# Nanobody variants against UPF0122 protein DER60_00425

The nanobody studied here covers a mostly helical surface of UPF0122 protein DER60_00425 from Syntrophomonadaceae, where leucines and aromatic residues lie alongside charged side chains.

Target sequence: MLEKMERVIMQKDLYGPLLTEKQAQVLAWYYEQDLSLTEIAEQMEISKQAVYDLLRRSETTLAGYERRLGLVRRFKEIRQELEEVCALLEGSCDHDTHTRAVNTLRTLLESM

Starting nanobody: QVQLVESGGGLVQAGGSLRLSCAASGFIPNVLFMAWFRRAPGKEREFVAAIVVFNGIAFYTDSVKGRFTISRDHAKNTVSLQMNSLRPEDTAVYYCATLQAFTGKTYWGQGTRVTVSA

The two are predicted to dock like this:
């Protein structure tokens, strides 16, 4: 539940502009504002089943973008490397450690 | 100030081809996609094609795969949409857009009309 929620929110943050307005709104209501299917159905003036179908299609669309493009995964990898650099620099930072941190940052910049 | 200007729309018979072009001016930091959307009469605007700026990967909505090709000319800061094997259901106003990473901000062109006659 929480892992799916986090995954969908991250995908929406990157790929949301590629969705229709209805798709983006229904995802925001359900995953970010914690509205129930019934509450969303009332807001949109459609059936609960239509809300469920719209959510499922929206999630499938987002997952499809991530399968083809991998941008959420790449962002997580970049963030992890940046956190590692921060940890290196917060510790006892001798010359070799400083050089390693700088080289990691340069490699990240080149891959961007 | 950011400005997107589309060109290349027009009237074409089914089975024909058109090439849309979009020139982007002004600076937009952290552009994630350059994209084409379309709006048919009485319908919501829908995604058509996009190209990831950072690595050049293109992706498409299912109904246009194999018929449309998006490409980018980095030197001229333009994005193009080659539309082949056009069908009457491709009739729409086509919009160029740039999408910023993580802010969700989208810059839109004014649109160019494509009409595909039977």
């Amino acid at each position: 539940m929480l892992e799916k929620m986090e995954r969908v929110i991250m995908q929406k943050d990157l790929y949301g502009p590629l969705l229709t307005e209805k798709q983006a709104q229904v995802l925001a209501w359900y995953y970010e504002q914690d509205l129930s299917l019934t509450e969303i159905a009332e807001q949109m003036e459609i059936s609960k089943q239509a809300v469920y179908d719209l959510l499922r299609r929206s999630e499938t669309t987002l997952a499809g973008y991530e399968r083809r493009l991998g941008l959420v995964r790449r962002f997580k990898e970049i963030r992890q490397e940046l956190e590692e650099v921060c940890a290196l620099l917060e510790g006892s930072c001798d010359h070799d450690t400083h050089t390693r941190a700088v080289n990691t940052l340069r490699t990240l910049l080149e891959s961007m | 100030q950011v400005q997107l200007v589309e060109s290349g729309g027009g009237l074409v018979q089914a089975g024909g081809s058109l090439r849309l072009s979009c020139a982007a001016s002004g600076f937009i930091p952290n552009v994630l996609f350059m994209a084409w959307f379309r709006r048919a009469p009485g319908k919501e605007r829908e995604f058509v094609a996009a190209i990831v700026v950072f690595n050049g990967i293109a992706f498409y909505t299912d109904s246009v795969k194999g018929r449309f090709t998006i490409s980018r000319d980095h030197a001229k800061n333009t994005v193009s949409l080659q539309m082949n094997s056009l069908r009457p259901e491709d009739t729409a106003v086509y919009y160029c857009a740039t999408l910023q990473a993580f802010t969700g901000k989208t810059y839109w062109g004014q649109g160019t009309r494509v009409t595909v006659s039977a």

All structures and effects described come from a structure prediction model, and real binding may differ. Each mutant is compared with the baseline, the best design so far. Replacements are always in the nanobody, and target residues are labelled as such. Numbering runs sequentially along each chain and follows no antibody scheme.

## 1. F54Q

Problem: What happens when glutamine replaces the CDR2 phenylalanine F54?

Solution: The mutant is less likely to bind, by the model. F54 rests against target R74 and M112, whereas the mutant has no reliable placement. A polar amide probably cannot replace the ring's broad packing surface.

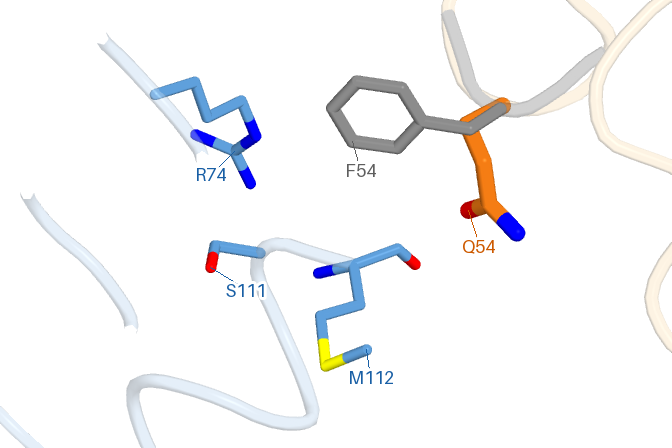
F54Q laid onto the earlier pose, with the old side chain gray, the new one orange and target R74, S111 and M112 blue. Here and below, any dashes link polar atoms that lie close in one sampled model; the text counts only contacts that most of the models share.

## 2. I57D

Problem: How does a negative charge fare at CDR2 position 57?

Solution: By the model, I57D makes binding less likely. Isoleucine contacts target L69, and with aspartate the docking becomes uncertain. This baseline may depend on that nonpolar contact.

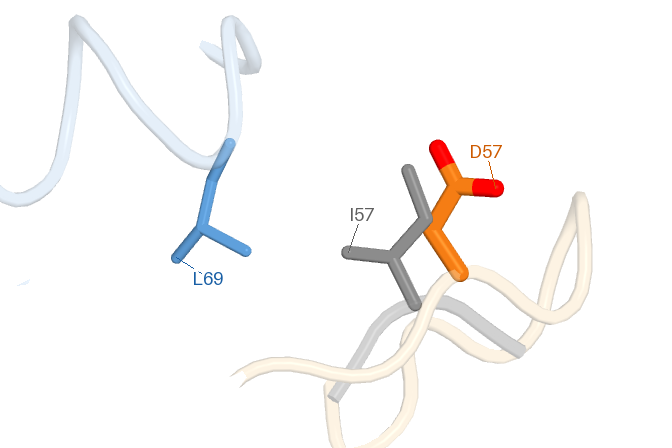
I57D beside target L69.

## 3. F33V

Problem: Can the smaller valine stand in for F33 in CDR1?

Solution: The model rates F33V less likely to bind. The ring reaches target Y15, L18 and L71, but the mutant finds no convincing pose. Valine, though hydrophobic, is probably too short to bridge them.

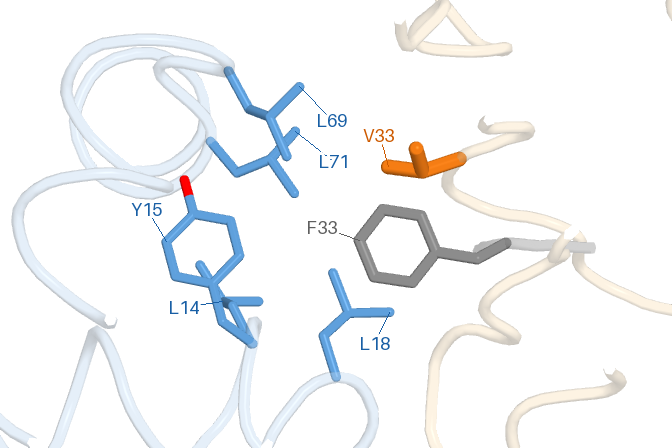
F33V among target L14, Y15, L18, L69 and L71.

## 4. F33T

Problem: What does threonine do at the same position?

Solution: F33T is also predicted less likely to bind. No dependable arrangement replaces the ring's contacts with target Y15, L18 and L71. Small polar and nonpolar residues both fall short, suggesting that the lost ring matters.

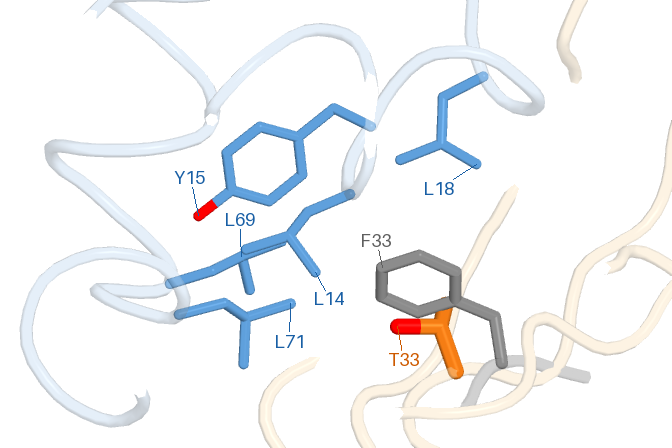
F33T among target L14, Y15, L18, L69 and L71.

## 5. V52T

Problem: What follows when threonine replaces the similarly shaped V52 in CDR2?

Solution: Binding becomes less likely, by the model. Valine lies against target L69, while the mutant's position is unresolved. Exchanging a methyl for a hydroxyl probably puts a polar group in hydrophobic surroundings.

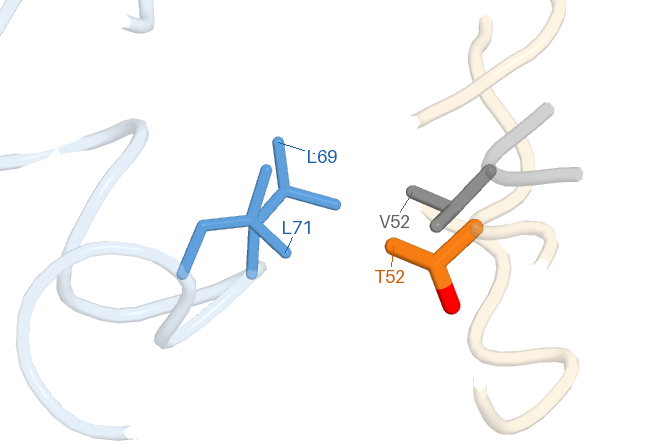
V52T near target L69 and L71.

## 6. F102V

Problem: How does valine compare with phenylalanine at CDR3 position 102?

Solution: The model finds F102V less likely to bind. F102 meets target F75, and the mutant cannot be placed confidently. A short side chain that branches near the backbone may suit this site poorly.

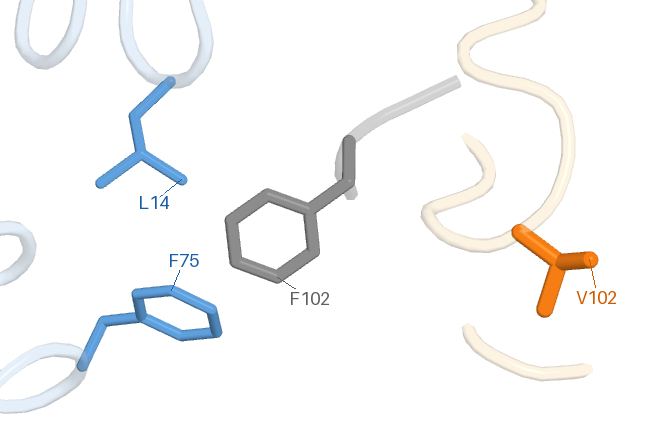
F102V laid onto the earlier pose, near target L14 and F75.

## 7. F59Y

Problem: What is the effect of adding a hydroxyl to F59 in CDR2?

Solution: F59Y lowers the predicted likelihood of binding. Phenylalanine nestles against target L18, Y65 and L69, but tyrosine yields no trustworthy pose. The hydroxyl may crowd this patch or be costly to bury.

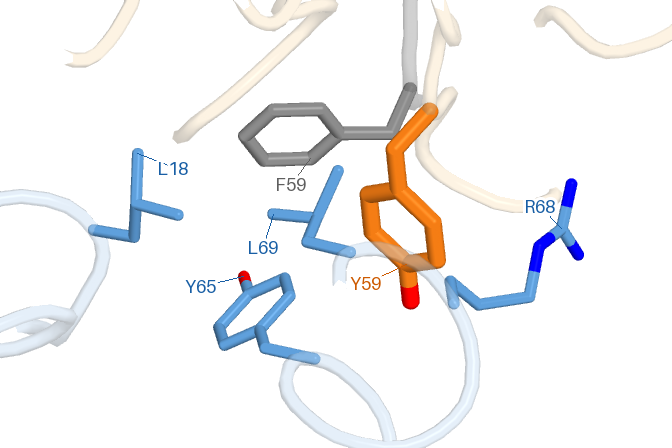
F59Y with target L18, Y65, R68 and L69.

## 8. L32Q

Problem: Can glutamine take the place of L32 in CDR1?

Solution: This mutant is less likely to bind, by the model. Leucine touches target L14 and L71, and with glutamine the fit is uncertain. Those leucines offer an amide no side-chain hydrogen bonds, a plausible cause.

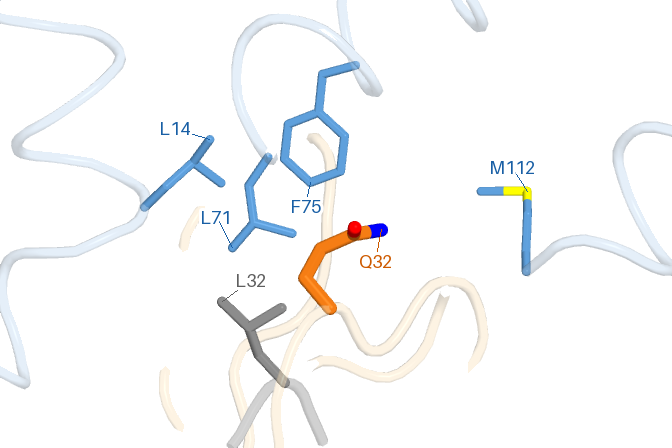
L32Q near target L14, L71, F75 and M112.

## 9. F59K

Problem: How does a flexible, positively charged lysine fare at position 59?

Solution: The model judges F59K less likely to bind. Packing against target L18, Y65 and L69 gives way to an ill-defined complex. The charge probably sits badly among nonpolar groups and near target R68.

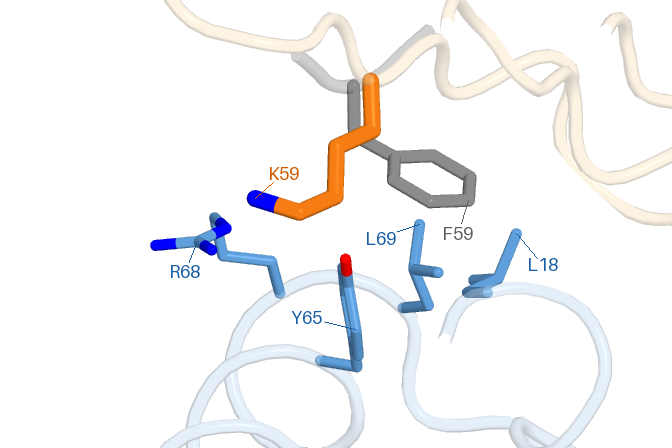
F59K with target L18, Y65, R68 and L69.

## 10. F59M

Problem: What about methionine, flexible and uncharged, at position 59?

Solution: F59M is more likely to bind, by the model, and becomes the baseline. Methionine keeps the contacts with target Y65 and L69 and trades target L18 for R68. Elsewhere, nanobody E44 gains a hydrogen bond to the backbone of target E21. A pliable nonpolar chain may let the nanobody settle differently.

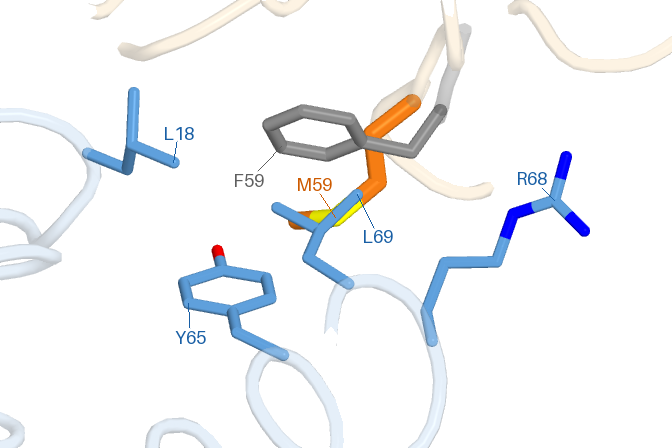
F59M with target L18, Y65, R68 and L69.

## 11. A50H

Problem: What happens when histidine replaces the small A50 in CDR2?

Solution: Predicted binding becomes far less likely. Alanine makes no consistent target contact, yet the mutant has no reliable pose. Lost contacts cannot explain this, though the bulkier ring may crowd its neighbours.

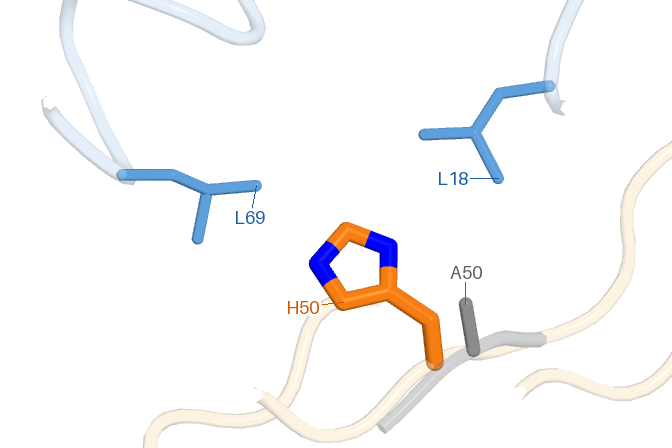
A50H near target L18 and L69.

## 12. I57D

Problem: How does I57D fare now that the baseline carries M59?

Solution: This time the model rates it more likely to bind, and it joins F59M in the baseline. Isoleucine packs against target L69 while aspartate only grazes it, so the contacts do not explain the gain. Only position 59 differs from mutant 2, showing that a replacement's effect can depend on its neighbours.

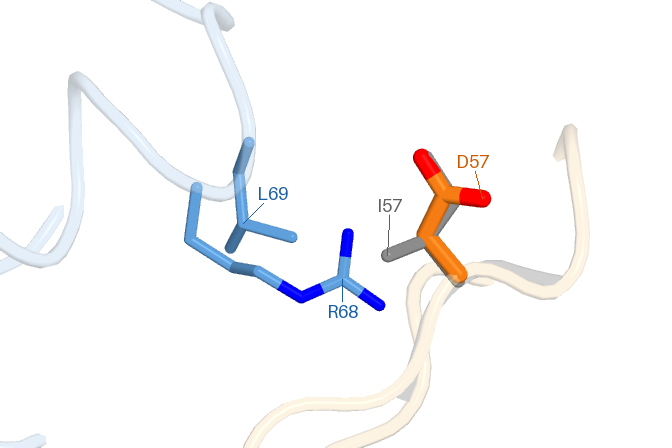
I57D beside target R68 and L69.

## 13. G104L

Problem: What does leucine do in place of the CDR3 glycine G104?

Solution: G104L is far less likely to bind, by the model. Glycine just brushes target P17, and the mutant's docking is unresolved. The loop may need glycine's small size or backbone freedom.

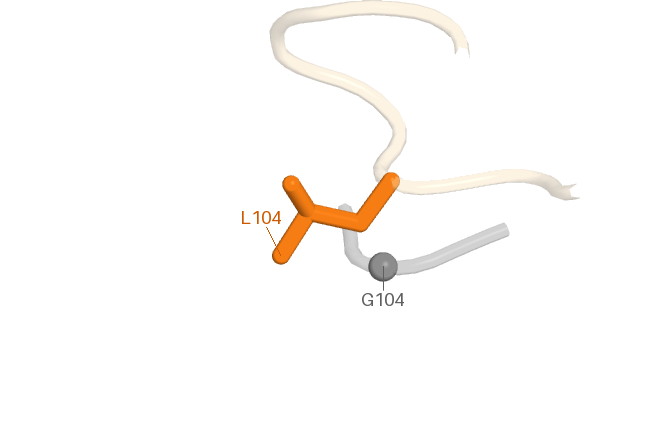
G104L laid onto the earlier pose, with no target residue near enough to draw.

## 14. L99I

Problem: Does it matter if L99 in CDR3 becomes its isomer, isoleucine?

Solution: The model finds L99I more likely to bind, so the baseline becomes I57D/F59M/L99I. Both side chains rest on target P17, but nanobody V52 gains a contact with target L71. The shifted branch may subtly adjust how the loops sit.

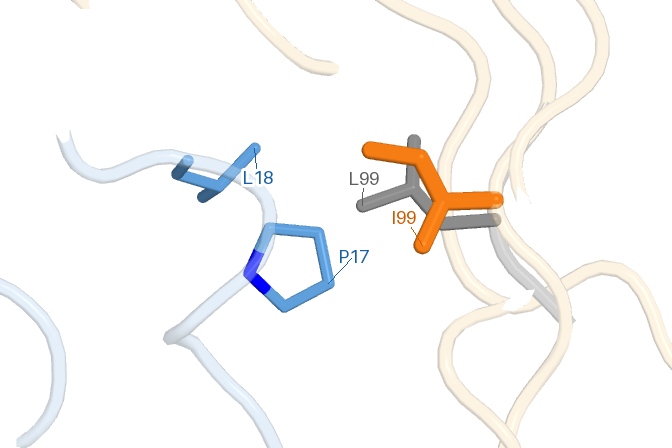
L99I beside target P17 and L18.

## 15. M59F

Problem: What happens if phenylalanine returns to position 59?

Solution: Binding is about as likely, by the model, and M59 stays. The ring regains target L18 in place of R68, while nanobody F33 loses target L69 and nanobody V52 loses target L71. These changes may offset each other in this baseline.

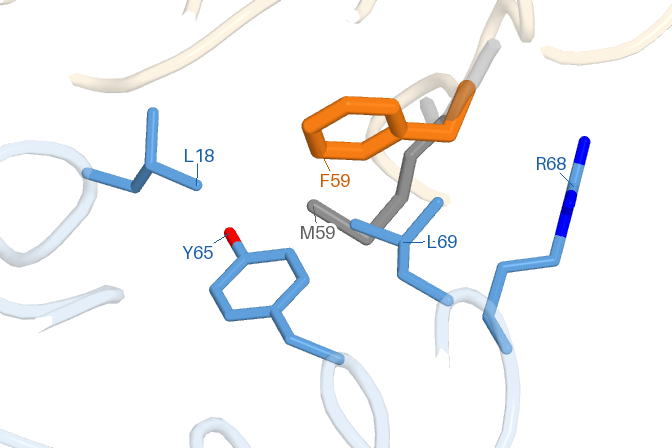
M59F with target L18, Y65, R68 and L69.

## 16. L32K

Problem: How does lysine fare at CDR1 position 32?

Solution: The model makes L32K far less likely to bind. Leucine now lies against target L71 and F75, whereas the mutant has no convincing placement. As with glutamine, a polar end probably conflicts with this hydrophobic patch.

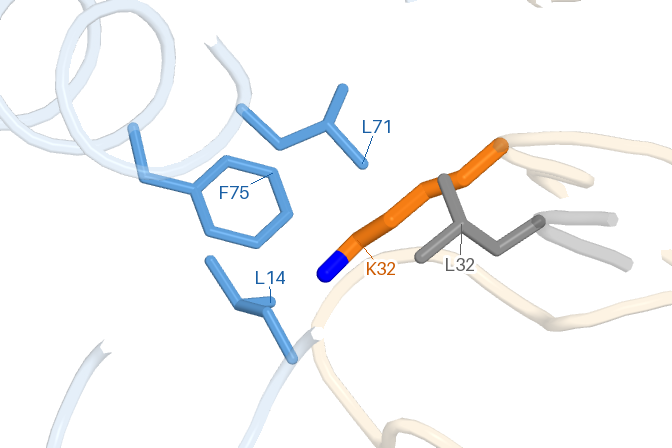
L32K near target L14, L71 and F75.

## 17. F102L

Problem: Can leucine substitute for F102 in CDR3?

Solution: The predicted likelihood of binding hardly moves, and F102 stays. The ring contacts target F75, while leucine holds no steady target contact. That contact seems dispensable here, so valine's earlier result may reflect its shape or the different baseline.

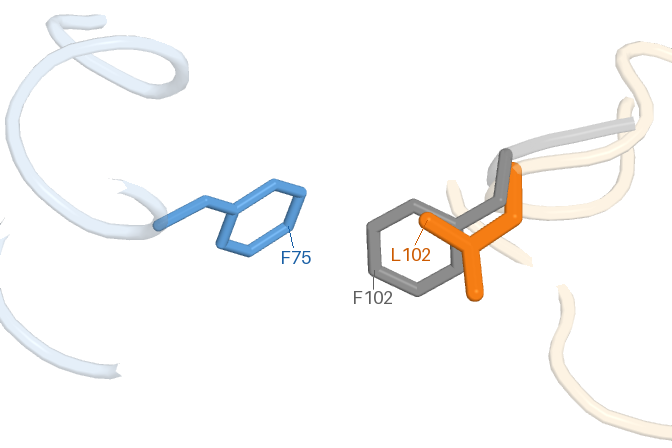
F102L beside target F75.

## 18. M59L

Problem: How does branched leucine compare with methionine at position 59?

Solution: By the model, the two are about equally likely to bind, and M59 remains. Both contact target Y65, R68 and L69, suggesting that nonpolar bulk matters more than the sulfur.

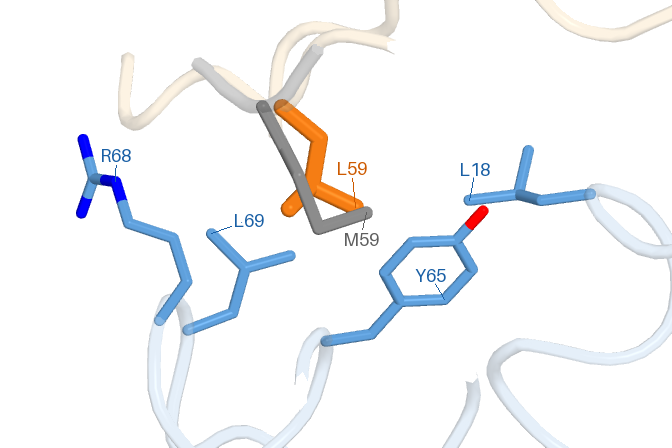
M59L with target L18, Y65, R68 and L69.

## 19. T106Q

Problem: What follows when the longer glutamine replaces T106 in CDR3?

Solution: T106Q leaves modelled binding about as likely, and the baseline stands. Either residue only skims target P17, consistent with a peripheral position.

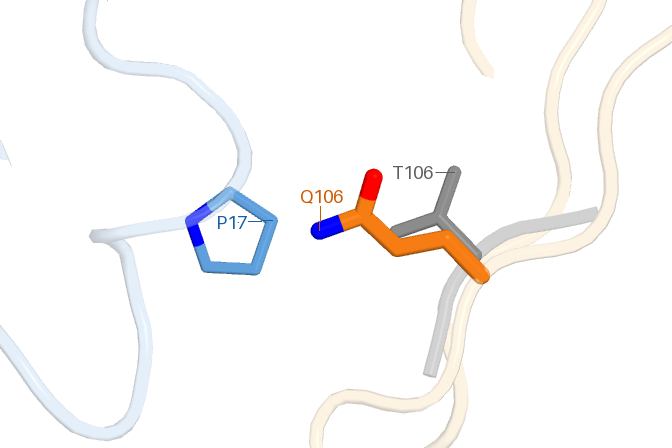
T106Q near target P17.

## The resulting design

The best design overall carries I57D/F59M/L99I. By the model, it is far more likely to bind than the start, with moderate confidence in its interface.

Final nanobody: QVQLVESGGGLVQAGGSLRLSCAASGFIPNVLFMAWFRRAPGKEREFVAAIVVFNGDAMYTDSVKGRFTISRDHAKNTVSLQMNSLRPEDTAVYYCATIQAFTGKTYWGQGTRVTVSA

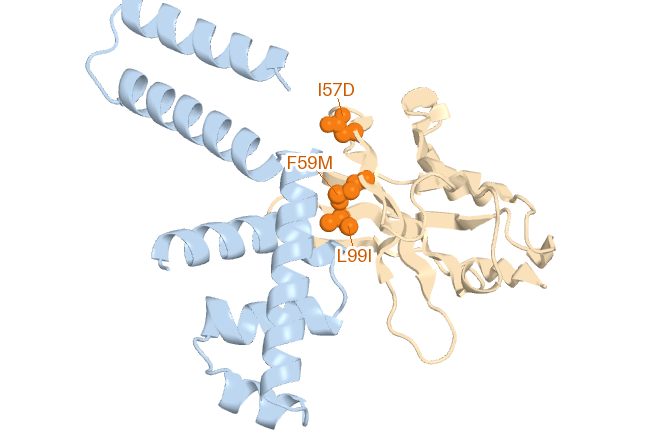
The final complex, with the target pale blue, the nanobody pale orange and the side chains of I57D/F59M/L99I as orange spheres.

## What this target wants from a binder

The predictions favor hydrophobic coverage of the target's helices. In CDR1, L32 meets target L71 and F75, and the large F33 ring spans target Y15, L18, L69 and L71. In CDR2, nonpolar V52 covers target L69 and L71, while aromatic F54 lies against target L71, R74 and F75. Nanobody position 59, beside target Y65 and L69, accepts methionine, leucine or phenylalanine in the final design. In CDR3, isoleucine is preferred to leucine at 99, against target P17, and either phenylalanine or leucine serves at 102.

Framework F37 and F47 add packing against target L18. Hydrogen bonds link nanobody E44 to the backbone of target E21 and K22, and the nanobody's A58 backbone to target R68, though no mutant tests these four nanobody positions. Aspartate at nanobody position 57 is disfavored in the starting design but favored after F59M.

The predictions argue against polar replacements at nanobody positions 32, 52, 54 and 59, small residues at 33, valine at 102, and bulky side chains at 50 and 104.